The binder covers a largely helical surface of an HxlR family transcriptional regulator from Streptomyces, where a tryptophan and several leucines lie among polar and charged side chains.

Target sequence: MAKGSTMTRGRARDTEVCGVTAAIAVIDGKWKTALLWLLESGPHRPAELRRRLPGLSEKVLTQALREMAEDGLVHREVYDVLPLKTEYSLTDVGRELSELLGPVSDWGHRRLERLSGDRVAP

The binder is a nanobody, numbered sequentially along its chain, and it starts as: QVQLVESGGGLVQSGDSLRLSCTASGRISNFLFMGWYRQAPGKRRELVADIMPLGEPYYADSVKGRFTISRDNTKDTVYLQMNSLKPEDTAVYYCNAKLRPFGPGYWGKGTQVTVSS

Predicted complex (target, then binder):
Amino acid sequence: MAKGSTMTRGRARDTEVCGVTAAIAVIDGKWKTALLWLLESGPHRPAELRRRLPGLSEKVLTQALREMAEDGLVHREVYDVLPLKTEYSLTDVGRELSELLGPVSDWGHRRLERLSGDRVAP
Amino acid sequence: QVQLVESGGGLVQSGDSLRLSCTASGRISNFLFMGWYRQAPGKRRELVADIMPLGEPYYADSVKGRFTISRDNTKDTVYLQMNSLKPEDTAVYYCNAKLRPFGPGYWGKGTQVTVSS
Repeated sequence: MAKGSTMTRGRARDTEVCGVTAAIAVIDGKWKTALLWLLESGPHRPAELRRRLPGLSEKVLTQALREMAEDGLVHREVYDVLPLKTEYSLTDVGRELSELLGPVSDWGHRRLERLSGDRVAP
Repeated sequence: QVQLVESGGGLVQSGDSLRLSCTASGRISNFLFMGWYRQAPGKRRELVADIMPLGEPYYADSVKGRFTISRDNTKDTVYLQMNSLKPEDTAVYYCNAKLRPFGPGYWGKGTQVTVSS
């Protein structure tokens, strides 16, 4: 039984040992990095996110956005208008993480180029 | 170094159309993310539209149904077709491009669009 009411925790074996592990835990899963990236350009309604990410179901999107909000990465704004309008945007924390993913993306992209160079060109 | 060159701005009347284009030049090609921002006097720069090669375009609410973004990936060129222009669309329009997710962004110098009533 964990005393999680006062602690932020990940599901890694020991998230207090490594900050990198803690950071990866908040973007774990298939869609969260893509969502961070899309939200860099500005607020999006859930339907807009789904249209830009083919294959992303409403159920999976809703769960991912909920988890990202709980982790402090996104902000959910509900406008009191008709029809009801909900938008998601990056928090300052989410934008900071997104910026830090730039060098990681560069490294990953160079890896993809090396793997492509080891195979017959498509 | 990448350079973005916008064109197609100008002075038009309310209800008119304009087509902006932006071409990226340099040794880098196949931008993943291209888009348009605008800045009116005394206001912050705001996203107008963006587009990825395989995904649906994204539009700001203020331009939906009136503006259409498209791109020619073979020329690293993005277009913004602006129909039913309103005086509120008056701004400097800036092209933006990114090579990859989370990568650095590149900006053009901007092109003026002025819509008179």

Nothing here is measured: all structures and effects on binding are computed predictions. Each step edits the current lead, the best design so far, and is compared with it.

Problem 1. Is the nanobody predicted to bind worse after Gly55→Ala + Arg100→Pro?

Solution. Yes, far worse, so the starting design stays. In its CDR3, Arg100 forms a salt bridge with target Asp106 and rests against His109, while CDR2's Gly55 has no steady contact. The variant cannot be placed reliably. Proline removes the charge and restricts the backbone, a plausible cause, although alanine may contribute.

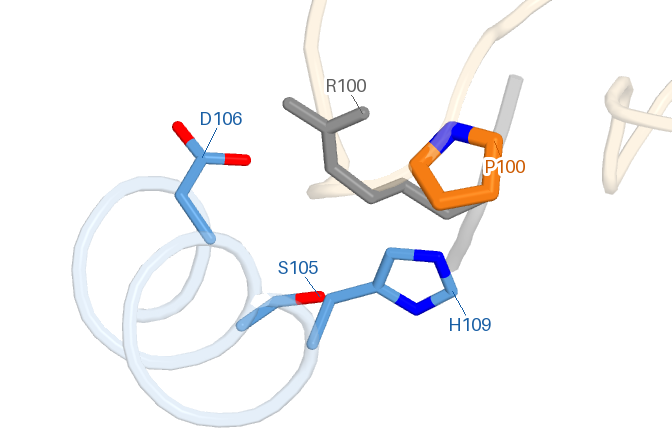
Arg100→Pro, overlaid on the earlier pose near target Ser105, Asp106 and His109, with the old side chain gray, the new one orange and target residues blue. The close-ups each come from a single predicted structure, whose polar contacts are dashed; the text follows the consensus of the predictions, so the two can differ.

Problem 2. Does Tyr58→Ala enhance modelled binding?

Solution. No, binding is diminished, and the edit is dropped. Tyr58 in CDR2 hydrogen-bonds to the backbone of target Pro43 and lies against His44 and Glu48. With alanine no dependable pose emerges, suggesting that the tyrosine helps seat this loop.

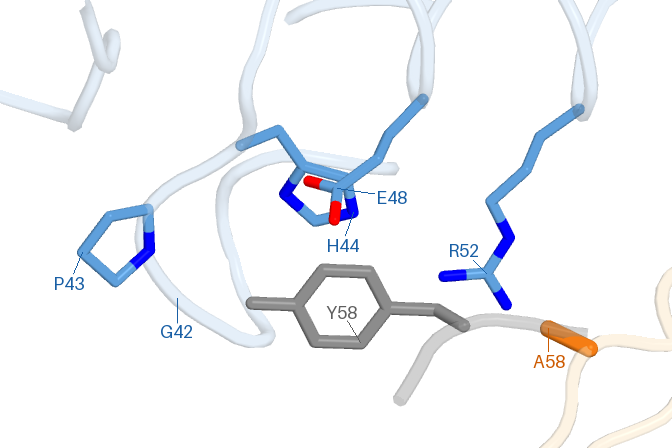
Tyr58→Ala beside target Pro43, His44 and Glu48.

Problem 3. Does Phe33→Arg improve predicted recognition of the target?

Solution. Yes, greatly, and the variant becomes the current lead. Like phenylalanine, this CDR1 arginine lies against target Trp37, but it adds hydrogen bonds to that residue's backbone and to Ser41. Binder Glu56 also gains a backbone-to-backbone hydrogen bond with target Arg51. The new bonds apparently outweigh the nearby positive charge of target Arg52.

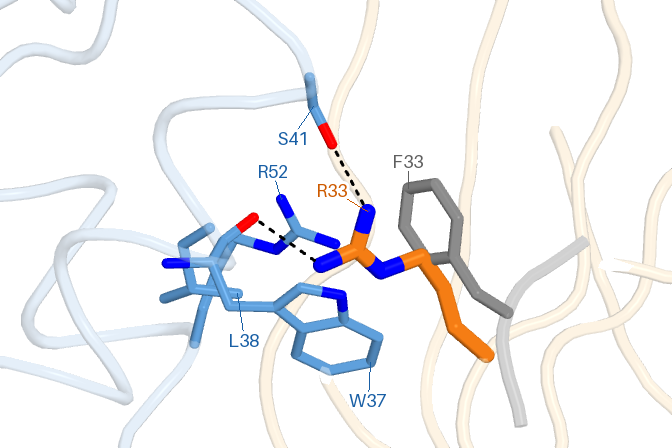
Phe33→Arg among target Trp37, Leu38, Ser41 and Arg52.

Problem 4. Does Phe102→Gly push computed affinity up or down?

Solution. Down, so phenylalanine stays. Its ring extends from CDR3 onto target Thr33, Leu36, Trp37, Ser98 and Leu101. Glycine offers only a backbone hydrogen bond to target Glu40, and binder Pro101 loses its bond to target Ser105. This partly hydrophobic patch probably needs a substantial side chain.

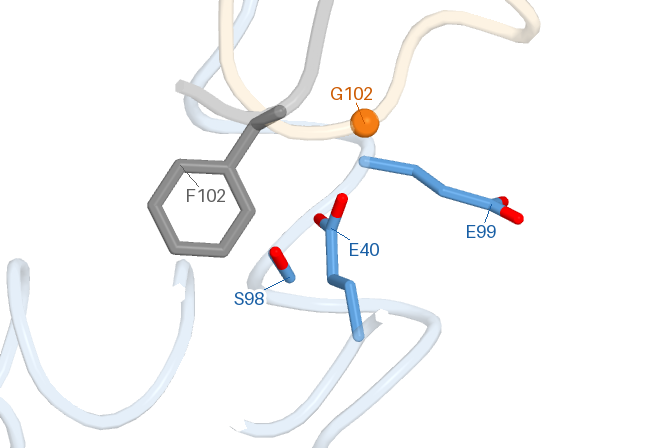
Phe102→Gly near target Glu40, Ser98 and Glu99, with the old binder overlaid on the new pose.

Problem 5. Is Lys98→Gln + Arg100→Tyr expected to make a worse binder than the current lead?

Solution. No, a better one, and both edits are kept. Gln98 preserves lysine's contact with target Trp37 and adds a hydrogen bond to it. Tyr100 trades the salt bridge to target Asp106 for a hydrogen bond and spreads across Ser105, Asp106 and His109. Binder Met52 also gains contact with target Arg52. Either edit, or both, could explain the gain.

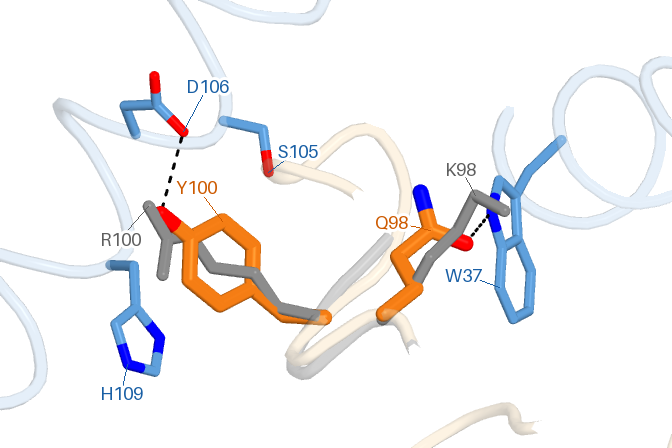
Lys98→Gln and Arg100→Tyr with target Trp37, Ser105, Asp106 and His109.

Problem 6. Is predicted binding enhanced by Asn30→Asp + Leu32→Phe + Met52→Ile + Gly105→Ser?

Solution. Yes, enhanced, and all four carry forward. Binder residue 32 still meets target Trp37, now with an aromatic ring. Ile52 keeps methionine's contacts with target Trp37 and Arg52, but not Leu38. Binder positions 30 and 105 have no steady contact before or after.

Elsewhere, binder Asp50 and Tyr58 lose their hydrogen bonds to target Ser41 and Pro43, and framework Asp61 and Lys64 approach like charges. A snugger fit around the tryptophan may compensate, but the contacts do not clearly explain the gain.

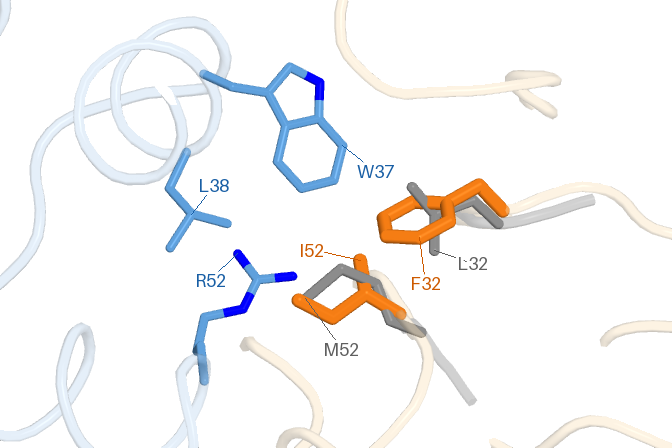
Leu32→Phe and Met52→Ile around target Trp37, Leu38 and Arg52.

Problem 7. Does Phe32→Leu + Gly55→Glu + Glu56→Gln + Tyr100→Ser confer better modelled recognition?

Solution. No, recognition worsens sharply, and the current lead stands. No trustworthy pose is found. The edits remove the rings facing target Trp37 and His109, neutralize Glu56, which by now forms a salt bridge with target Arg51, and add a charge where Gly55 grazes the target. Their individual costs cannot be separated.

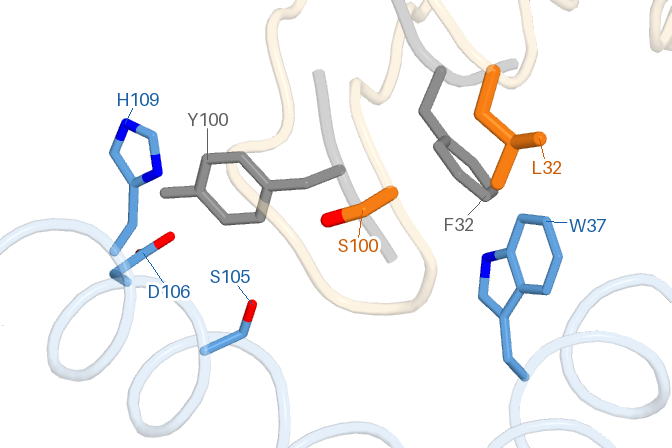
Phe32→Leu and Tyr100→Ser with target Trp37, Ser105, Asp106 and His109.

Problem 8. Which way does Phe32→Tyr + Leu54→Phe + Gln98→Asp + Tyr100→Leu move expected affinity?

Solution. Far down, so none is kept. Binder residue 32 still contacts target Trp37, and residue 54 still only brushes target Pro54. Asp98, however, loses the hydrogen bond to target Trp37, and Leu100 retains only target His109. These CDR3 losses seem the likeliest cause.

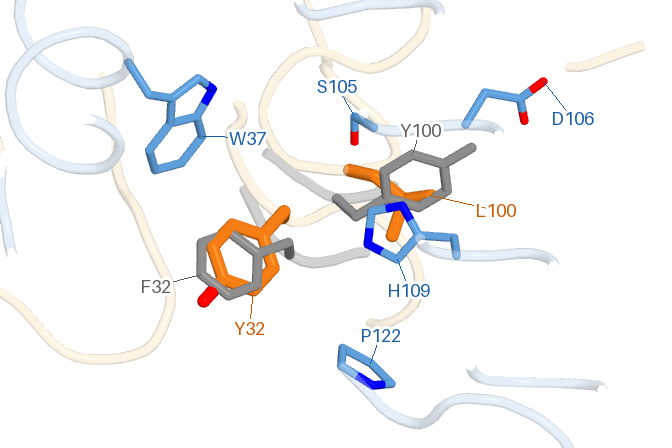
Phe32→Tyr and Tyr100→Leu near target Trp37, Ser105, Asp106 and His109.

Problem 9. Is predicted binding worse after Phe32→Leu + Ile52→Met + Gln98→Lys + Tyr100→Arg?

Solution. Yes, much worse, and these returns to starting residues are discarded. Binder positions 32 and 52 keep their partners. Lys98 hardly reaches target Trp37, while Arg100 regains the salt bridge with target Asp106 but leaves Ser105. Binder Phe102 also loses touch with target Glu40. The restored charge pair seems unable to offset the losses.

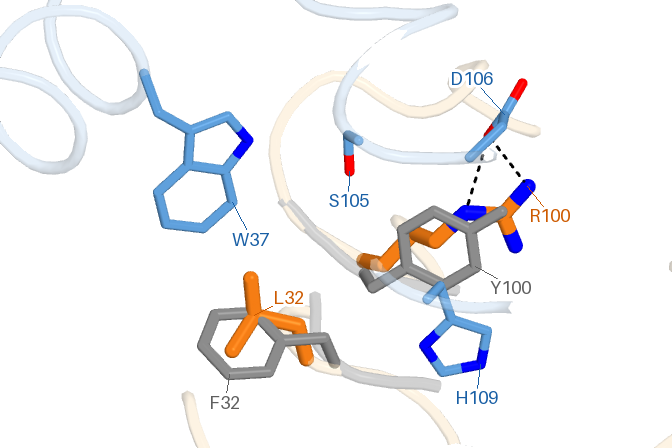
Phe32→Leu and Tyr100→Arg beside target Trp37, Ser105, Asp106 and His109.

Problem 10. Is computed binding enhanced in the Leu54→Val variant?

Solution. No, it is essentially unaltered, and leucine stays. In CDR2, leucine skims target Pro54 and valine skims target Arg52, as befits a position at the rim. Binder Tyr58 gains contact with target Glu48 without evident benefit.

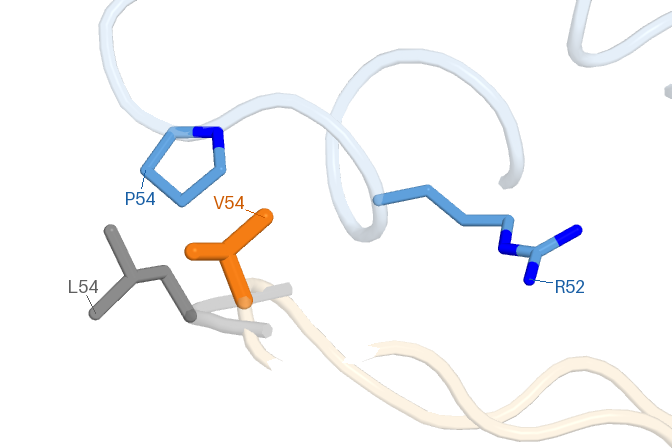
Leu54→Val near target Arg52 and Pro54.

Problem 11. Does Ile52→Tyr + Glu56→Thr + Tyr58→Trp + Gly103→Lys improve predicted recognition?

Solution. No, it worsens greatly, and the edits are dropped. In the current lead, Ile52 meets target Trp37 and Arg52, Tyr58 meets target His44 and Arg52, and Gly103 grazes target Ser105 and Asp106. Larger residues might crowd these sites, and threonine cannot keep Glu56's salt bridge to target Arg51. The variant has no reliable pose to confirm either idea.

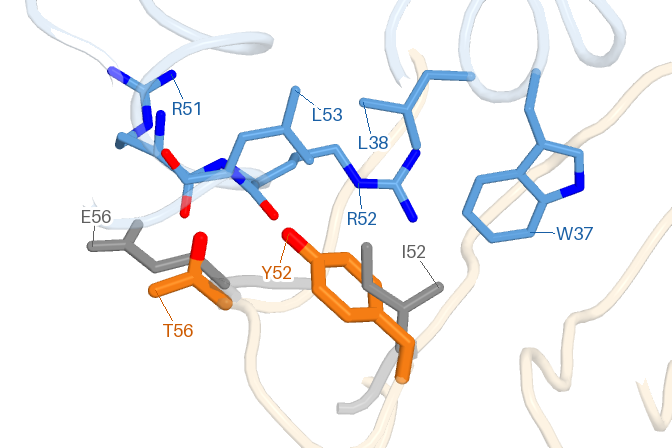
Ile52→Tyr and Glu56→Thr, overlaid on the earlier pose near target Trp37, Arg51 and Arg52.

Problem 12. Would you expect Arg33→Ser + Tyr100→Val to raise or lower affinity?

Solution. It is predicted to fall steeply, so neither edit is kept. Ser33 still touches target Trp37, arginine's only steady partner in the current lead. Val100 reaches target His109 but loses Ser105 and Asp106. Both shorter side chains probably cover less surface, and either may be responsible.

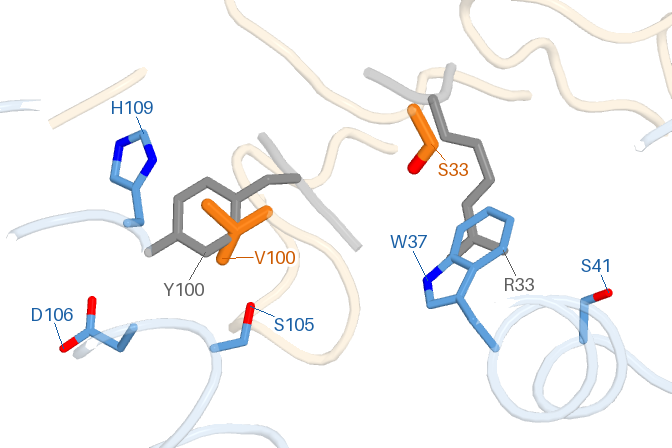
Arg33→Ser and Tyr100→Val with target Trp37, Ser41, Asp106 and His109.

Problem 13. Does Arg33→Ile + Phe102→Tyr give a worse binder in the model?

Solution. Yes, worse, and the current lead remains. Ile33 keeps contact with target Trp37. Tyr102 hydrogen-bonds to the target backbone at Thr33 and Trp37 but loses Leu36 and Glu40, and binder Glu56 loses its salt bridge to target Arg51. The hydroxyl may shift the ring unfavorably, though that edit is not tested alone.

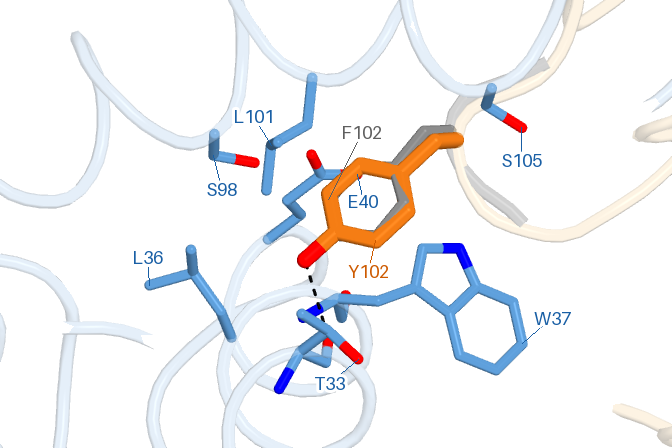
Phe102→Tyr among target Thr33, Leu36, Trp37, Glu40 and Leu101.

Problem 14. Does Phe32→Met + Ile52→Glu + Glu56→Gln + Pro101→Asp enhance predicted binding?

Solution. No, it is severely diminished, and the variant is set aside. Its placement is uncertain. Binder Phe32, Ile52 and Pro101 all touch target Trp37 in the current lead, and Pro101's backbone bonds to target Ser105. Burying carboxylates beside the tryptophan is plausibly costly, as is neutralizing binder Glu56.

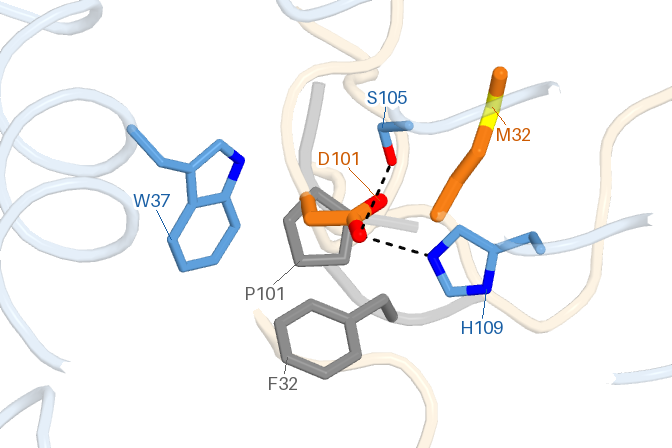
Phe32→Met and Pro101→Asp near target Trp37, Ser105 and His109.

Problem 15. Does Tyr58→Ile + Gln98→Ile bring better computed recognition?

Solution. No, recognition is far worse, so both are dropped. Ile58 retains tyrosine's contacts with target His44 and Arg52 and adds Glu48, while binder Lys64 escapes nearby positive charges. Ile98, however, cannot replace glutamine's hydrogen bond and scarcely meets target Trp37. That loss may dominate, though removing the ring at binder position 58 could also matter.

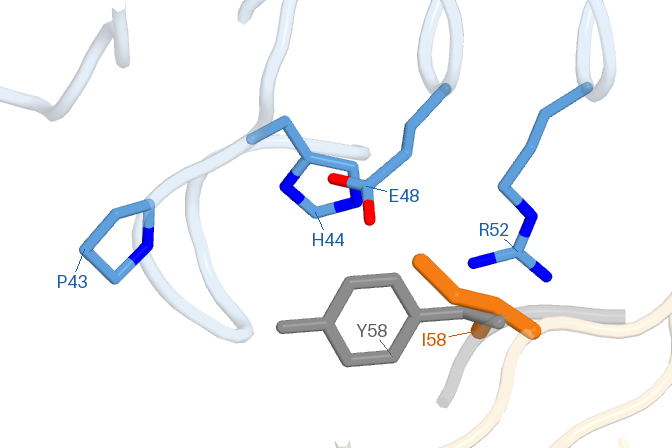
Tyr58→Ile beside target Pro43, His44, Glu48 and Arg52.

Problem 16. Does Tyr100→Asp send predicted affinity up or down?

Solution. Far down, and tyrosine stays. Aspartate touches and hydrogen-bonds to target His109 but gives up Ser105 and Asp106. This lone edit shows that the position matters: a short, negative side chain probably suits neither the breadth of this patch nor its aspartate.

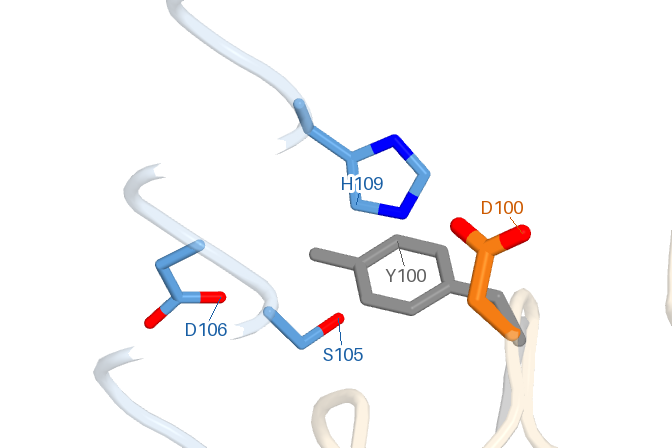
Tyr100→Asp with target Ser105, Asp106 and His109.

The best design overall comes from step 6 and is predicted to bind far better than the start, with a confidently modelled interface. It carries Asn30→Asp + Leu32→Phe + Phe33→Arg + Met52→Ile + Lys98→Gln + Arg100→Tyr + Gly105→Ser.

Final sequence: QVQLVESGGGLVQSGDSLRLSCTASGRISDFFRMGWYRQAPGKRRELVADIIPLGEPYYADSVKGRFTISRDNTKDTVYLQMNSLKPEDTAVYYCNAQLYPFGPSYWGKGTQVTVSS

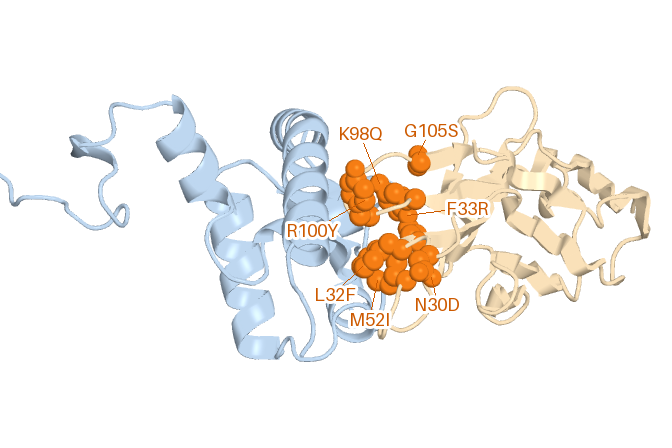
The whole final complex, with the target pale blue, the binder pale orange and side chains that differ from the start as orange spheres.

The predictions favor a binder that surrounds target Trp37 with both nonpolar surface and hydrogen-bonding groups. Single edits support a long, polar arginine at binder position 33 and aromatic rings at three others: Phe102 on the patch around target Leu36 and Leu101, Tyr100 across target Ser105, Asp106 and His109, and Tyr58 beside target His44. Combined edits suggest, less firmly, hydrophobic binder residues Phe32, Ile52 and Pro101, a neutral hydrogen-bonding Gln98, and an acidic Glu56 facing target Arg51.

The predictions disfavor shrinking those aromatic side chains, placing acidic residues against target Trp37 or Asp106, and giving up broad contact for an extra hydrogen bond or salt bridge.